# Tuning a minibinder against dephospho-CoA kinase

Dephospho-CoA kinase, here from Pseudomonas putida, catalyzes the last step of coenzyme A synthesis. The site for our 75-residue minibinder spans several helices and loops, mixing charged and hydrophobic side chains.

Target sequence: MTTAAFTPWILGLTGGIGSGKSAAAERFVELGVHLVDADQAARWVVEPGRPALASIVERFGPGVLQGDGQLDRAALRQLIFADPAQRKWLEQLLHPLIGQEIFSYLAKAQSPYAVYVSPLLIESGQHHKTQRVLVIDAPQDLQIARTLARDNTSAEHVQAILQAQLAREDRLRHADDVVVNDGGLAALHEQIDRLHHFYLTLKGGQP

Starting binder: SRQEEFERLWGLLQERLDRVDARRAEARRESAAAGDTRDEFRERVRREAPEPYEAAGDVLSAMFNRFGLGLSLMA

In silico complex, binder last:
């Protein structure tokens, strides 16, 4: 059997803006755990030579490329801004390709379990493909809301932040484990280390 | 209106992602000067540019929930 058909035990890792999700992810990597980040995978699928970039160029023309052949993301965003059909086309192209990239890399895991990091893990439904959900939470949600109110932000900016607060509640409801990141980095590492040892017992308990 | 809501959220998203793009562009120039492999390039970008969600996650979540636009915007 090739290891490409292997699906590891997967921890889903998510958290809101400013939660410390990235620092937690780095700690899992330091502990030797195979980790795939959805943000990075999204960038990888549109690198030069990849089929998605070729499809985007075919649809929008070479003006969506920079001089070095990389995707010009600002140019692409300008092209799709006013056209819902183009936005839908792009989402339909990329969503399955990003998923395939993520799971292709997860399948390469040589650690006892792997981590799937995504800020949109729950919103996208991808948590259903994981065995356990860890949420990194922080008290900064209130600070964000107060900052936006102080800055006389438009109703749409305020609504976006309120949606972020509601998303936090939803994330916590879906969490199997929660790390509250309200201390220093050492406190975060200690919590991740304890969870890591616990997760090893869950994977190690399977035949 | 729904279109006005979209346009304001898109404007905010553009503002925040332009900063990510600028940091990515600098990392790309450094990588080209260094002669990086693909893996070295990816690592340089990861280290030197903020992730889109860290820059705009509240807006990205709102865009996903209201308009189904999430992963493509992170690319």
């Amino acid at each position: 059997m090739t290891t490409a058909a292997f699906t590891p035990w997967i921890l889903g890792l998510t958290g809101g803006i400013g939660s410390g999700k990235s620092a937690a992810a780095e700690r899992f990597v330091e502990l030797g755990v195979h980790l795939v980040d959805a943000d990075q995978a999204a960038r990888w699928v549109v690198e030069p030579g990849r089929p998605a970039l070729a499809s985007i160029v075919e649809r929008f023309g070479p003006g969506v490329l920079q001089g070095d052949g990389q995707l010009d993301r600002a140019a692409l965003r300008q092209l799709i801004f006013a056209d819902p059909a183009q936005r839908k086309w792009l989402e339909q192209l990329l969503h399955p390709l990003i998923g395939q990239e993520i799971f292709s890399y997860l399948a390469k895991a040589q650690s006892p379990y792997a981590v799937y990091v995504s800020p949109l893990l729950i919103e996208s439904g991808q948590h259903h493909k994981t065995q356990r959900v860890l949420v990194i939470d922080a008290p900064q949600d209130l600070q964000i809301a107060r900052t936006l109110a102080r800055d006389n932000t438009s109703a749409e900016h305020v609504q976006a932040i309120l949606q972020a607060q509601l998303a936090r509640e939803d994330r916590l409801r879906h969490a199997d484990d929660v790390v509250v990141n309200d201390g220093g980095l050492a406190a975060l590492h200690e919590q991740i280390d304890r969870l890591h040892h616990f997760y090893l017992t869950l994977k190690g308990g399977q035949p | 209106s729904r279109q006005e809501e979209f346009e304001r959220l898109w404007g905010l998203l553009q503002e925040r992602l332009d900063r990510v793009d600028a940091r990515r562009a600098e990392a790309r120039r450094e990588s080209a000067a260094a002669g990086d492999t693909r893996d070295e390039f990816r690592e340089r970008v990861r280290r030197e540019a903020p992730e889109p969600y860290e820059a705009a996650g509240d807006v990205l979540s709102a865009m996903f929930n209201r308009f189904g636009l999430g992963l493509s915007l992170m690319a």

Nothing here is measured: every structure and outcome is a computational prediction. Each variant is compared with its parent, the best design so far, and its mutations carry forward only if it becomes the new parent.

## D58Y/S61W

Problem: Tighter or looser binding after D58Y/S61W?

Solution: Neither, really, the prediction says. In the binder's third helix, Tyr58 trades target Ile161 for a patch including Ile17 and Leu148, while Trp61 settles against target Leu120 and Glu123, which serine only grazes. Losses at binder Leu12 and Arg28 may offset these gains.

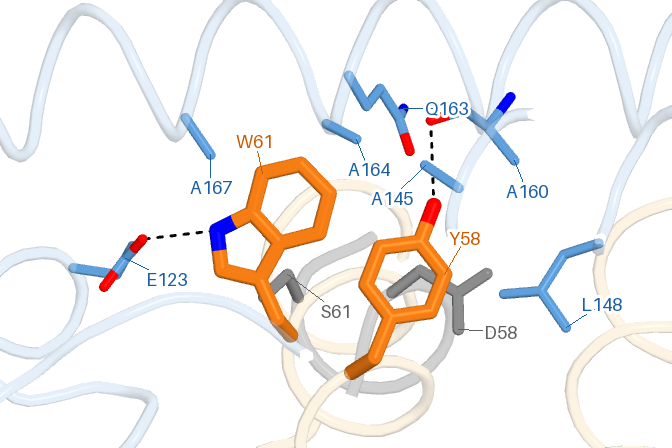
D58Y/S61W near target Glu123, Leu148 and Ala164, with old side chains gray, new ones orange and target residues blue. Only one of the repeated predictions is pictured each time, with dashes for its possible hydrogen bonds; a bond that most other predictions lack is treated as absent in the text.

## E5K/L12Y

Problem: Does E5K/L12Y help or hurt?

Solution: It helps predicted binding greatly, giving a new parent. In the binder's first helix, Tyr12 keeps leucine's contact with target His157 and adds Ile161, while position 5 has no steady contact before or after. Binder Glu54 and Ser61 also gain hydrogen bonds. Neither mutation can take the credit alone.

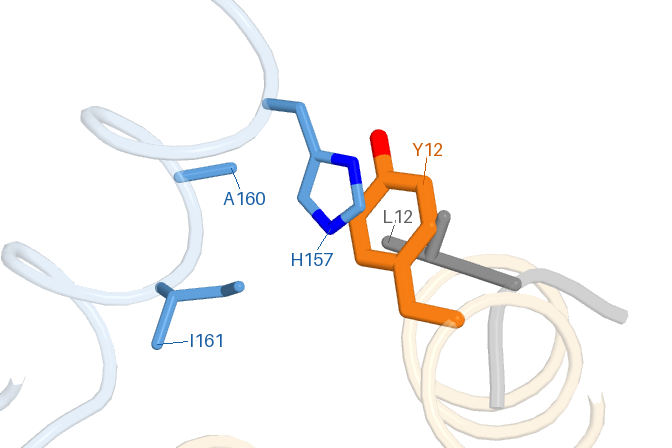
L12Y beside target His157, Ala160 and Ile161.

## G57S/S72R/M74A

Problem: Gain, loss or no change from G57S/S72R/M74A?

Solution: A predicted loss. Binder Ser57 gains a hydrogen bond to target Asp39. In the binder's tail, Arg72 leaves target Leu90, Glu91 and Leu94 to pair with that same aspartate, and Ala74 loses methionine's packing against target Asp39 and Ala42. The new polar contacts may not repay the disturbed packing.

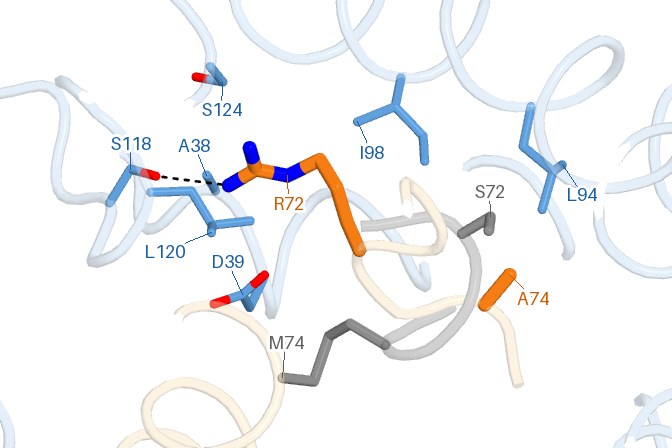
S72R/M74A near target Asp39, Leu94 and Ser118, with the old binder overlaid on the new pose.

## R24E

Problem: Would R24E be preferred over the parent for engaging the target?

Solution: Yes, it is predicted to bind better and becomes the parent. Arg24, in the binder's first helix, holds a positive charge near target Arg43 and Arg73. Glutamate forms salt bridges with both, so turning repulsion into attraction is the likely explanation.

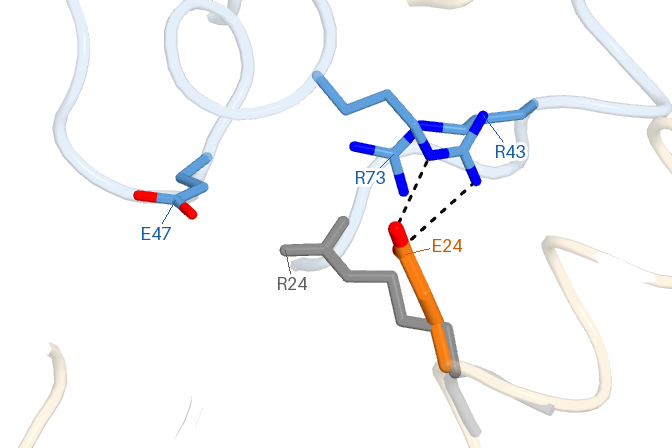
R24E with target Arg43, Glu47 and Arg73.

## F64Y

Problem: Does binding go down after F64Y?

Solution: No, it stays level in the model. Either ring at this third-helix position rests against target Leu120, Glu123 and Ser124, and the added hydroxyl finds no hydrogen bond across the interface.

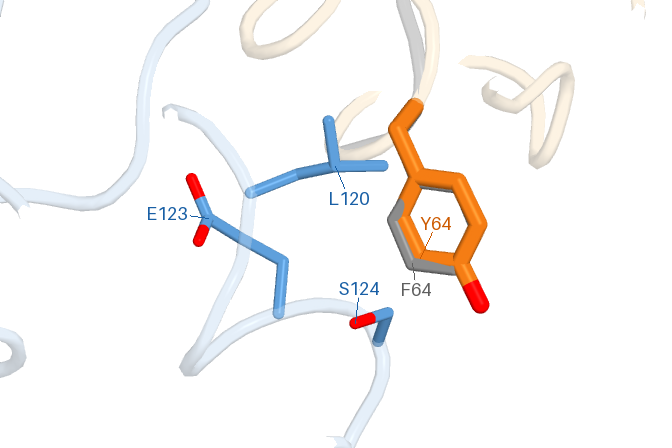
F64Y against target Leu120, Glu123 and Ser124.

## A62H/A75W

Problem: Is A62H/A75W an improvement over the parent?

Solution: No, it is a predicted step backward. Binder His62 trades target Gln165 for Ala160 and Ile161, while the terminal Trp75 leaves target Val46 for a broad patch including Ile80, Leu90 and Leu94. Elsewhere, binder Arg16 loses its salt bridge to target Asp151. Accommodating the extra bulk may cost more than it returns.

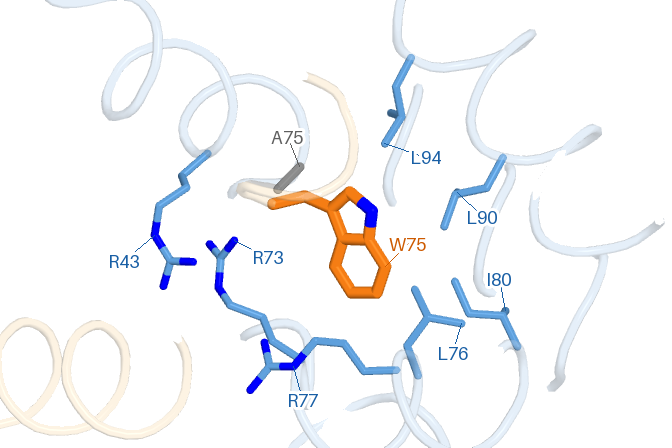
A75W among target Arg73, Ile80, Leu90 and Leu94.

## L17E/S61R

Problem: Is binding tighter or looser with L17E/S61R?

Solution: Looser, by prediction, despite new salt bridges from binder Glu17 to target Arg77 and from binder Arg61 to target Glu123. Arg61 also approaches the like-charged target Arg171 and loses serine's hydrogen bond to target Gln165. Repulsion, or the cost of stripping water from the new charges, may outweigh the bridges.

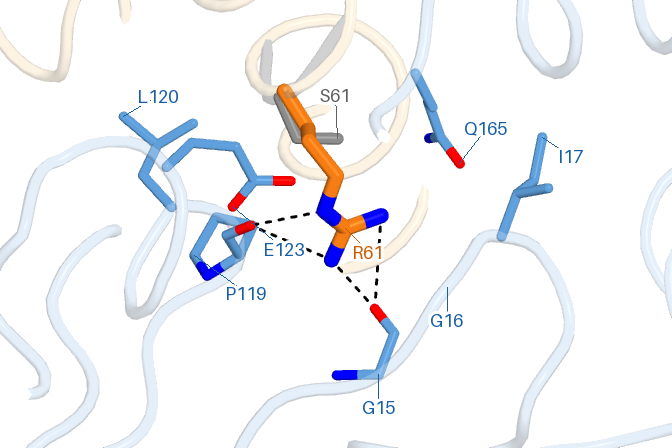
S61R near target Pro119, Glu123 and Gln165.

## L17A/R19P

Problem: Does L17A/R19P help or hurt?

Solution: It hurts predicted binding. Binder Ala17 only brushes target Arg77, where leucine packs. Binder Arg19 has little contact to lose, but proline lacks a backbone amide hydrogen and may distort the first helix. Either mutation could be responsible.

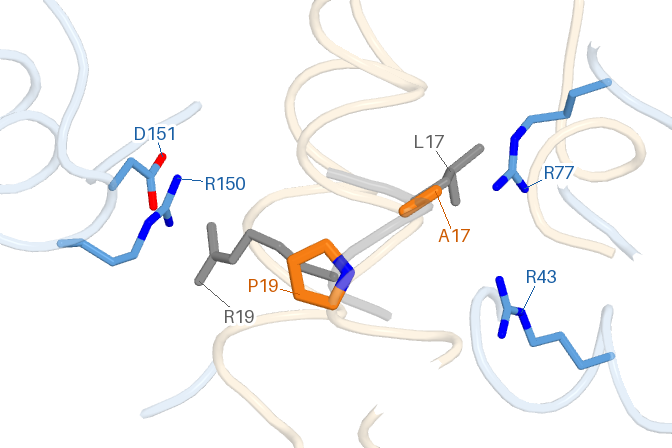
L17A/R19P with target Arg77, Arg150 and Asp151.

## Y12W/M74Y

Problem: Gain, loss or no change from Y12W/M74Y?

Solution: Essentially no change is predicted. Binder Trp12 adds target Ala160 to its neighbors, and binder Tyr74 adds a hydrogen bond to target Asp39 and packing against Ala42 and Arg43. Both positions appear to have room for larger rings, without a net benefit.

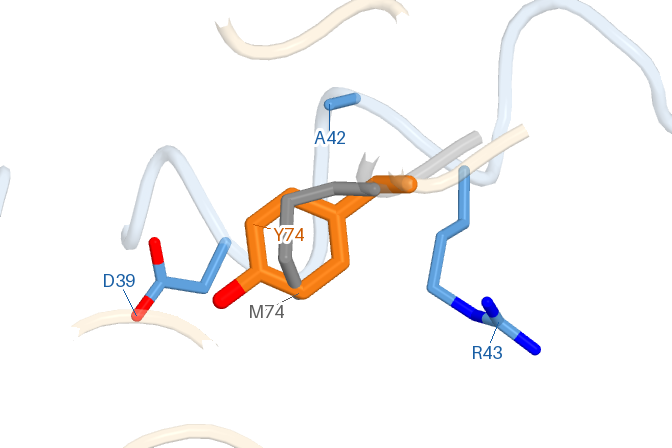
M74Y beside target Asp39, Ala42 and Arg43.

## Y12L/R42H/F64Y

Problem: Would Y12L/R42H/F64Y be preferred over the parent?

Solution: Yes, it is expected to bind better, and all three mutations carry forward. In the binder's second helix, His42 stays against target Trp44, swaps a salt bridge with Glu47 for a hydrogen bond, and removes a positive charge near target Arg50.

That relief is a plausible cause, though it is not isolated. F64Y alone is neutral, and binder Leu12 now touches both target His157 and Ile161, suggesting that this patch does not require tyrosine.

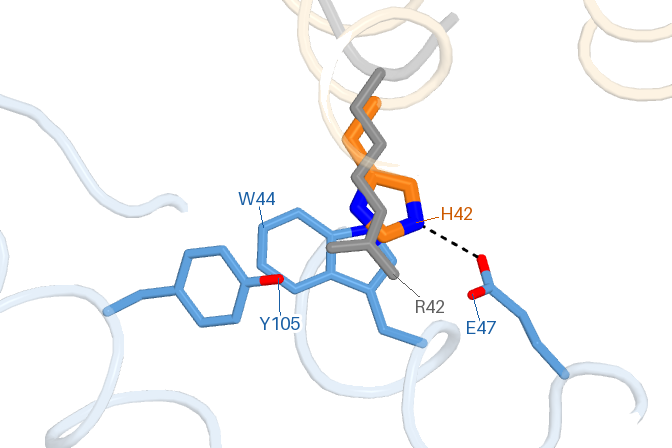
R42H with target Trp44, Glu47 and Tyr105.

## D18E/N65H/R66P

Problem: Does binding drop after D18E/N65H/R66P?

Solution: Yes, predicted binding falls sharply, and the pose shifts. Binder Glu18 loses aspartate's salt bridge to target Arg77. Binder positions 65 and 66 leave the area around target Ala164, landing at His95 and Arg77 respectively. Proline may disrupt the end of the third helix, although the three effects cannot be separated.

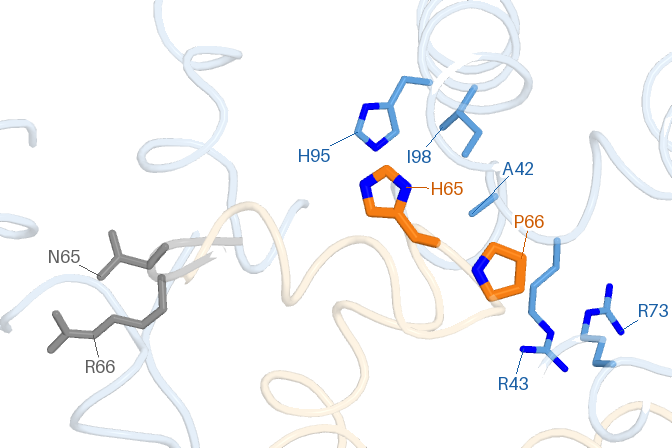
N65H/R66P near target Arg73, His95 and Ile98, with the old binder overlaid on the new pose.

## W10F/R46L

Problem: Does W10F/R46L improve on the parent?

Solution: No, it is computed to be on par. Binder Phe10 keeps target Phe81 but loses tryptophan's reach to Arg77, Ile80 and Arg87. Binder Leu46 gives up a salt bridge to target Glu26 and moves from Val29 to Leu35. The contacts do not explain why these losses cost so little.

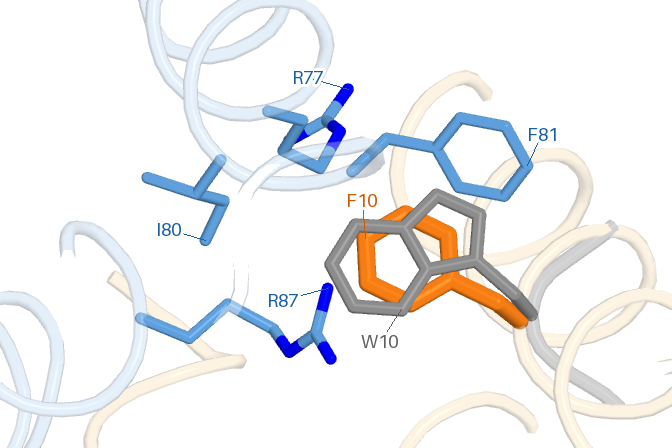
W10F beside target Arg77, Ile80, Phe81 and Arg87.

## W10Q/Q14Y/Y53H

Problem: Tighter or looser binding after W10Q/Q14Y/Y53H?

Solution: Neither, in the model. Binder Gln10 retains only target Phe81, and binder His53 keeps target Gln40 while losing Asp39 and Arg43. Binder Tyr14 may compensate by covering target Arg77 and Phe81, where glutamine makes hardly any contact.

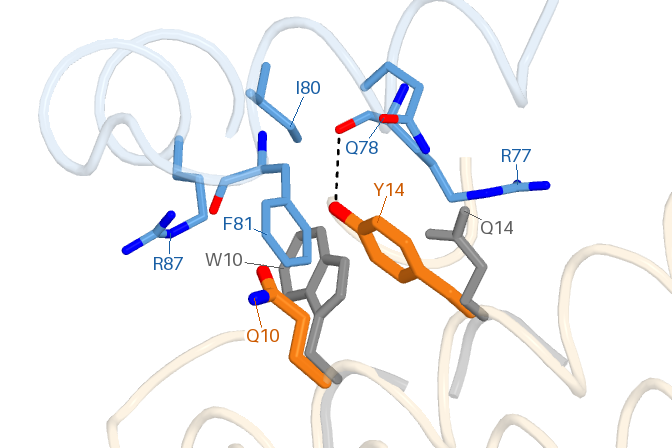
W10Q/Q14Y near target Arg77, Phe81 and Arg87.

## L17N/L60H

Problem: Does L17N/L60H help or hurt?

Solution: It hurts badly in the prediction, which can no longer place the binder reliably. In the parent, Leu17 lies against target Arg77, while Leu60 only skims target Asp39 and Leu120. Polar replacements may weaken the interface or the binder's own fold, but there are no trustworthy new contacts to inspect.

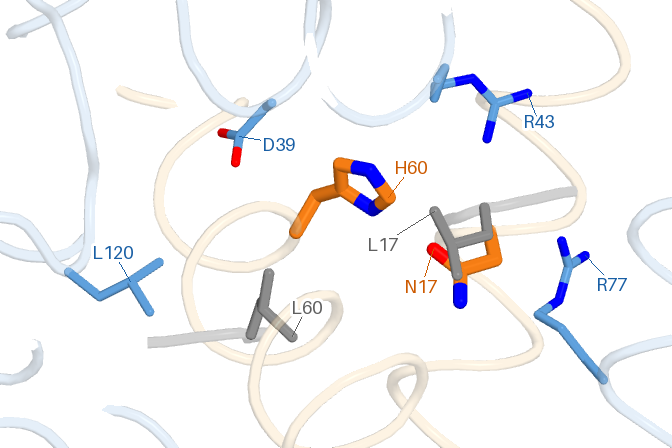
L17N/L60H overlaid on the parent's pose, near target Asp39, Arg77 and Leu120.

## E54N

Problem: Gain, loss or no change from E54N?

Solution: No real change in predicted binding. In the binder's third helix, Asn54 loses glutamate's salt bridges to target Lys21 and Arg150 but still hydrogen-bonds to Ser22. The charge seems dispensable, perhaps because water competes for those bridges.

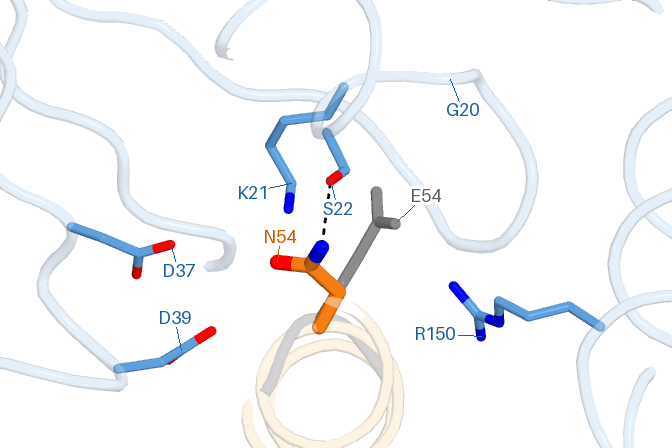
E54N with target Lys21, Ser22 and Arg150.

## V20N/L73A

Problem: Would V20N/L73A be preferred over the parent?

Solution: No, the parent is predicted to bind better. Binder Asn20 largely loses valine's contact with target Arg43, and Ala73 in the tail loses leucine's faint touch on target Arg77 and Ile80. Both mutations remove hydrophobic surface, which may help seat the binder.

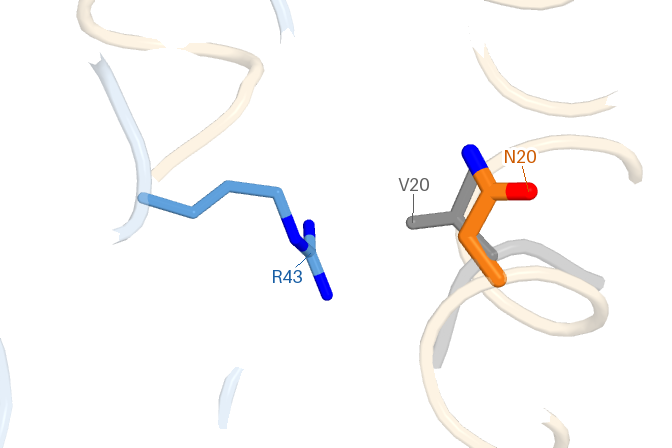
V20N beside target Arg43.

## What this target wants from a binder

The best design is the Y12L/R42H/F64Y variant, predicted to bind far better than the start. With position 12 back to leucine, its net mutations are E5K/R24E/R42H/F64Y.

Final binder: SRQEKFERLWGLLQERLDRVDAREAEARRESAAAGDTRDEFHERVRREAPEPYEAAGDVLSAMYNRFGLGLSLMA

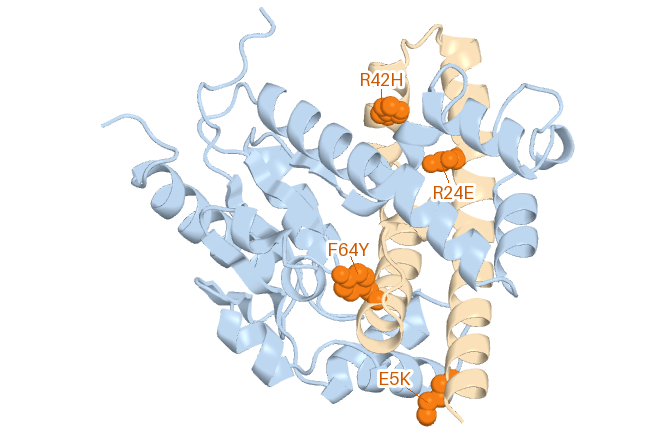
The final complex, with the target pale blue, the binder pale orange and the E5K/R24E/R42H/F64Y side chains as orange spheres.

The predictions favor an acidic face on the first helix, where binder Asp18, Asp21 and Glu24 meet the target's Arg43, Arg73 and Arg77 cluster. R24E gives the cleanest evidence. Alongside these, they favor hydrophobic binder residues at 17 and 20, and leucine or an aromatic at 12 against target His157 and Ile161, though that evidence comes from combined mutations.

Elsewhere, the favored binder has histidine at 42 against target Trp44, small residues at 61 and 62 near target Gln165, and either phenylalanine or tyrosine at 64. Its tail sets Leu71 against a hydrophobic patch and Ser72 against target Glu91. Binder positions 10 and 54 appear more forgiving.

The variants that fare worse suggest avoiding positive charge facing target arginines, prolines in the helices, polar replacements for binder Leu17, Val20 or Leu60, and bulky residues at 72 or 75. Extra contacts alone do not ensure better predicted binding.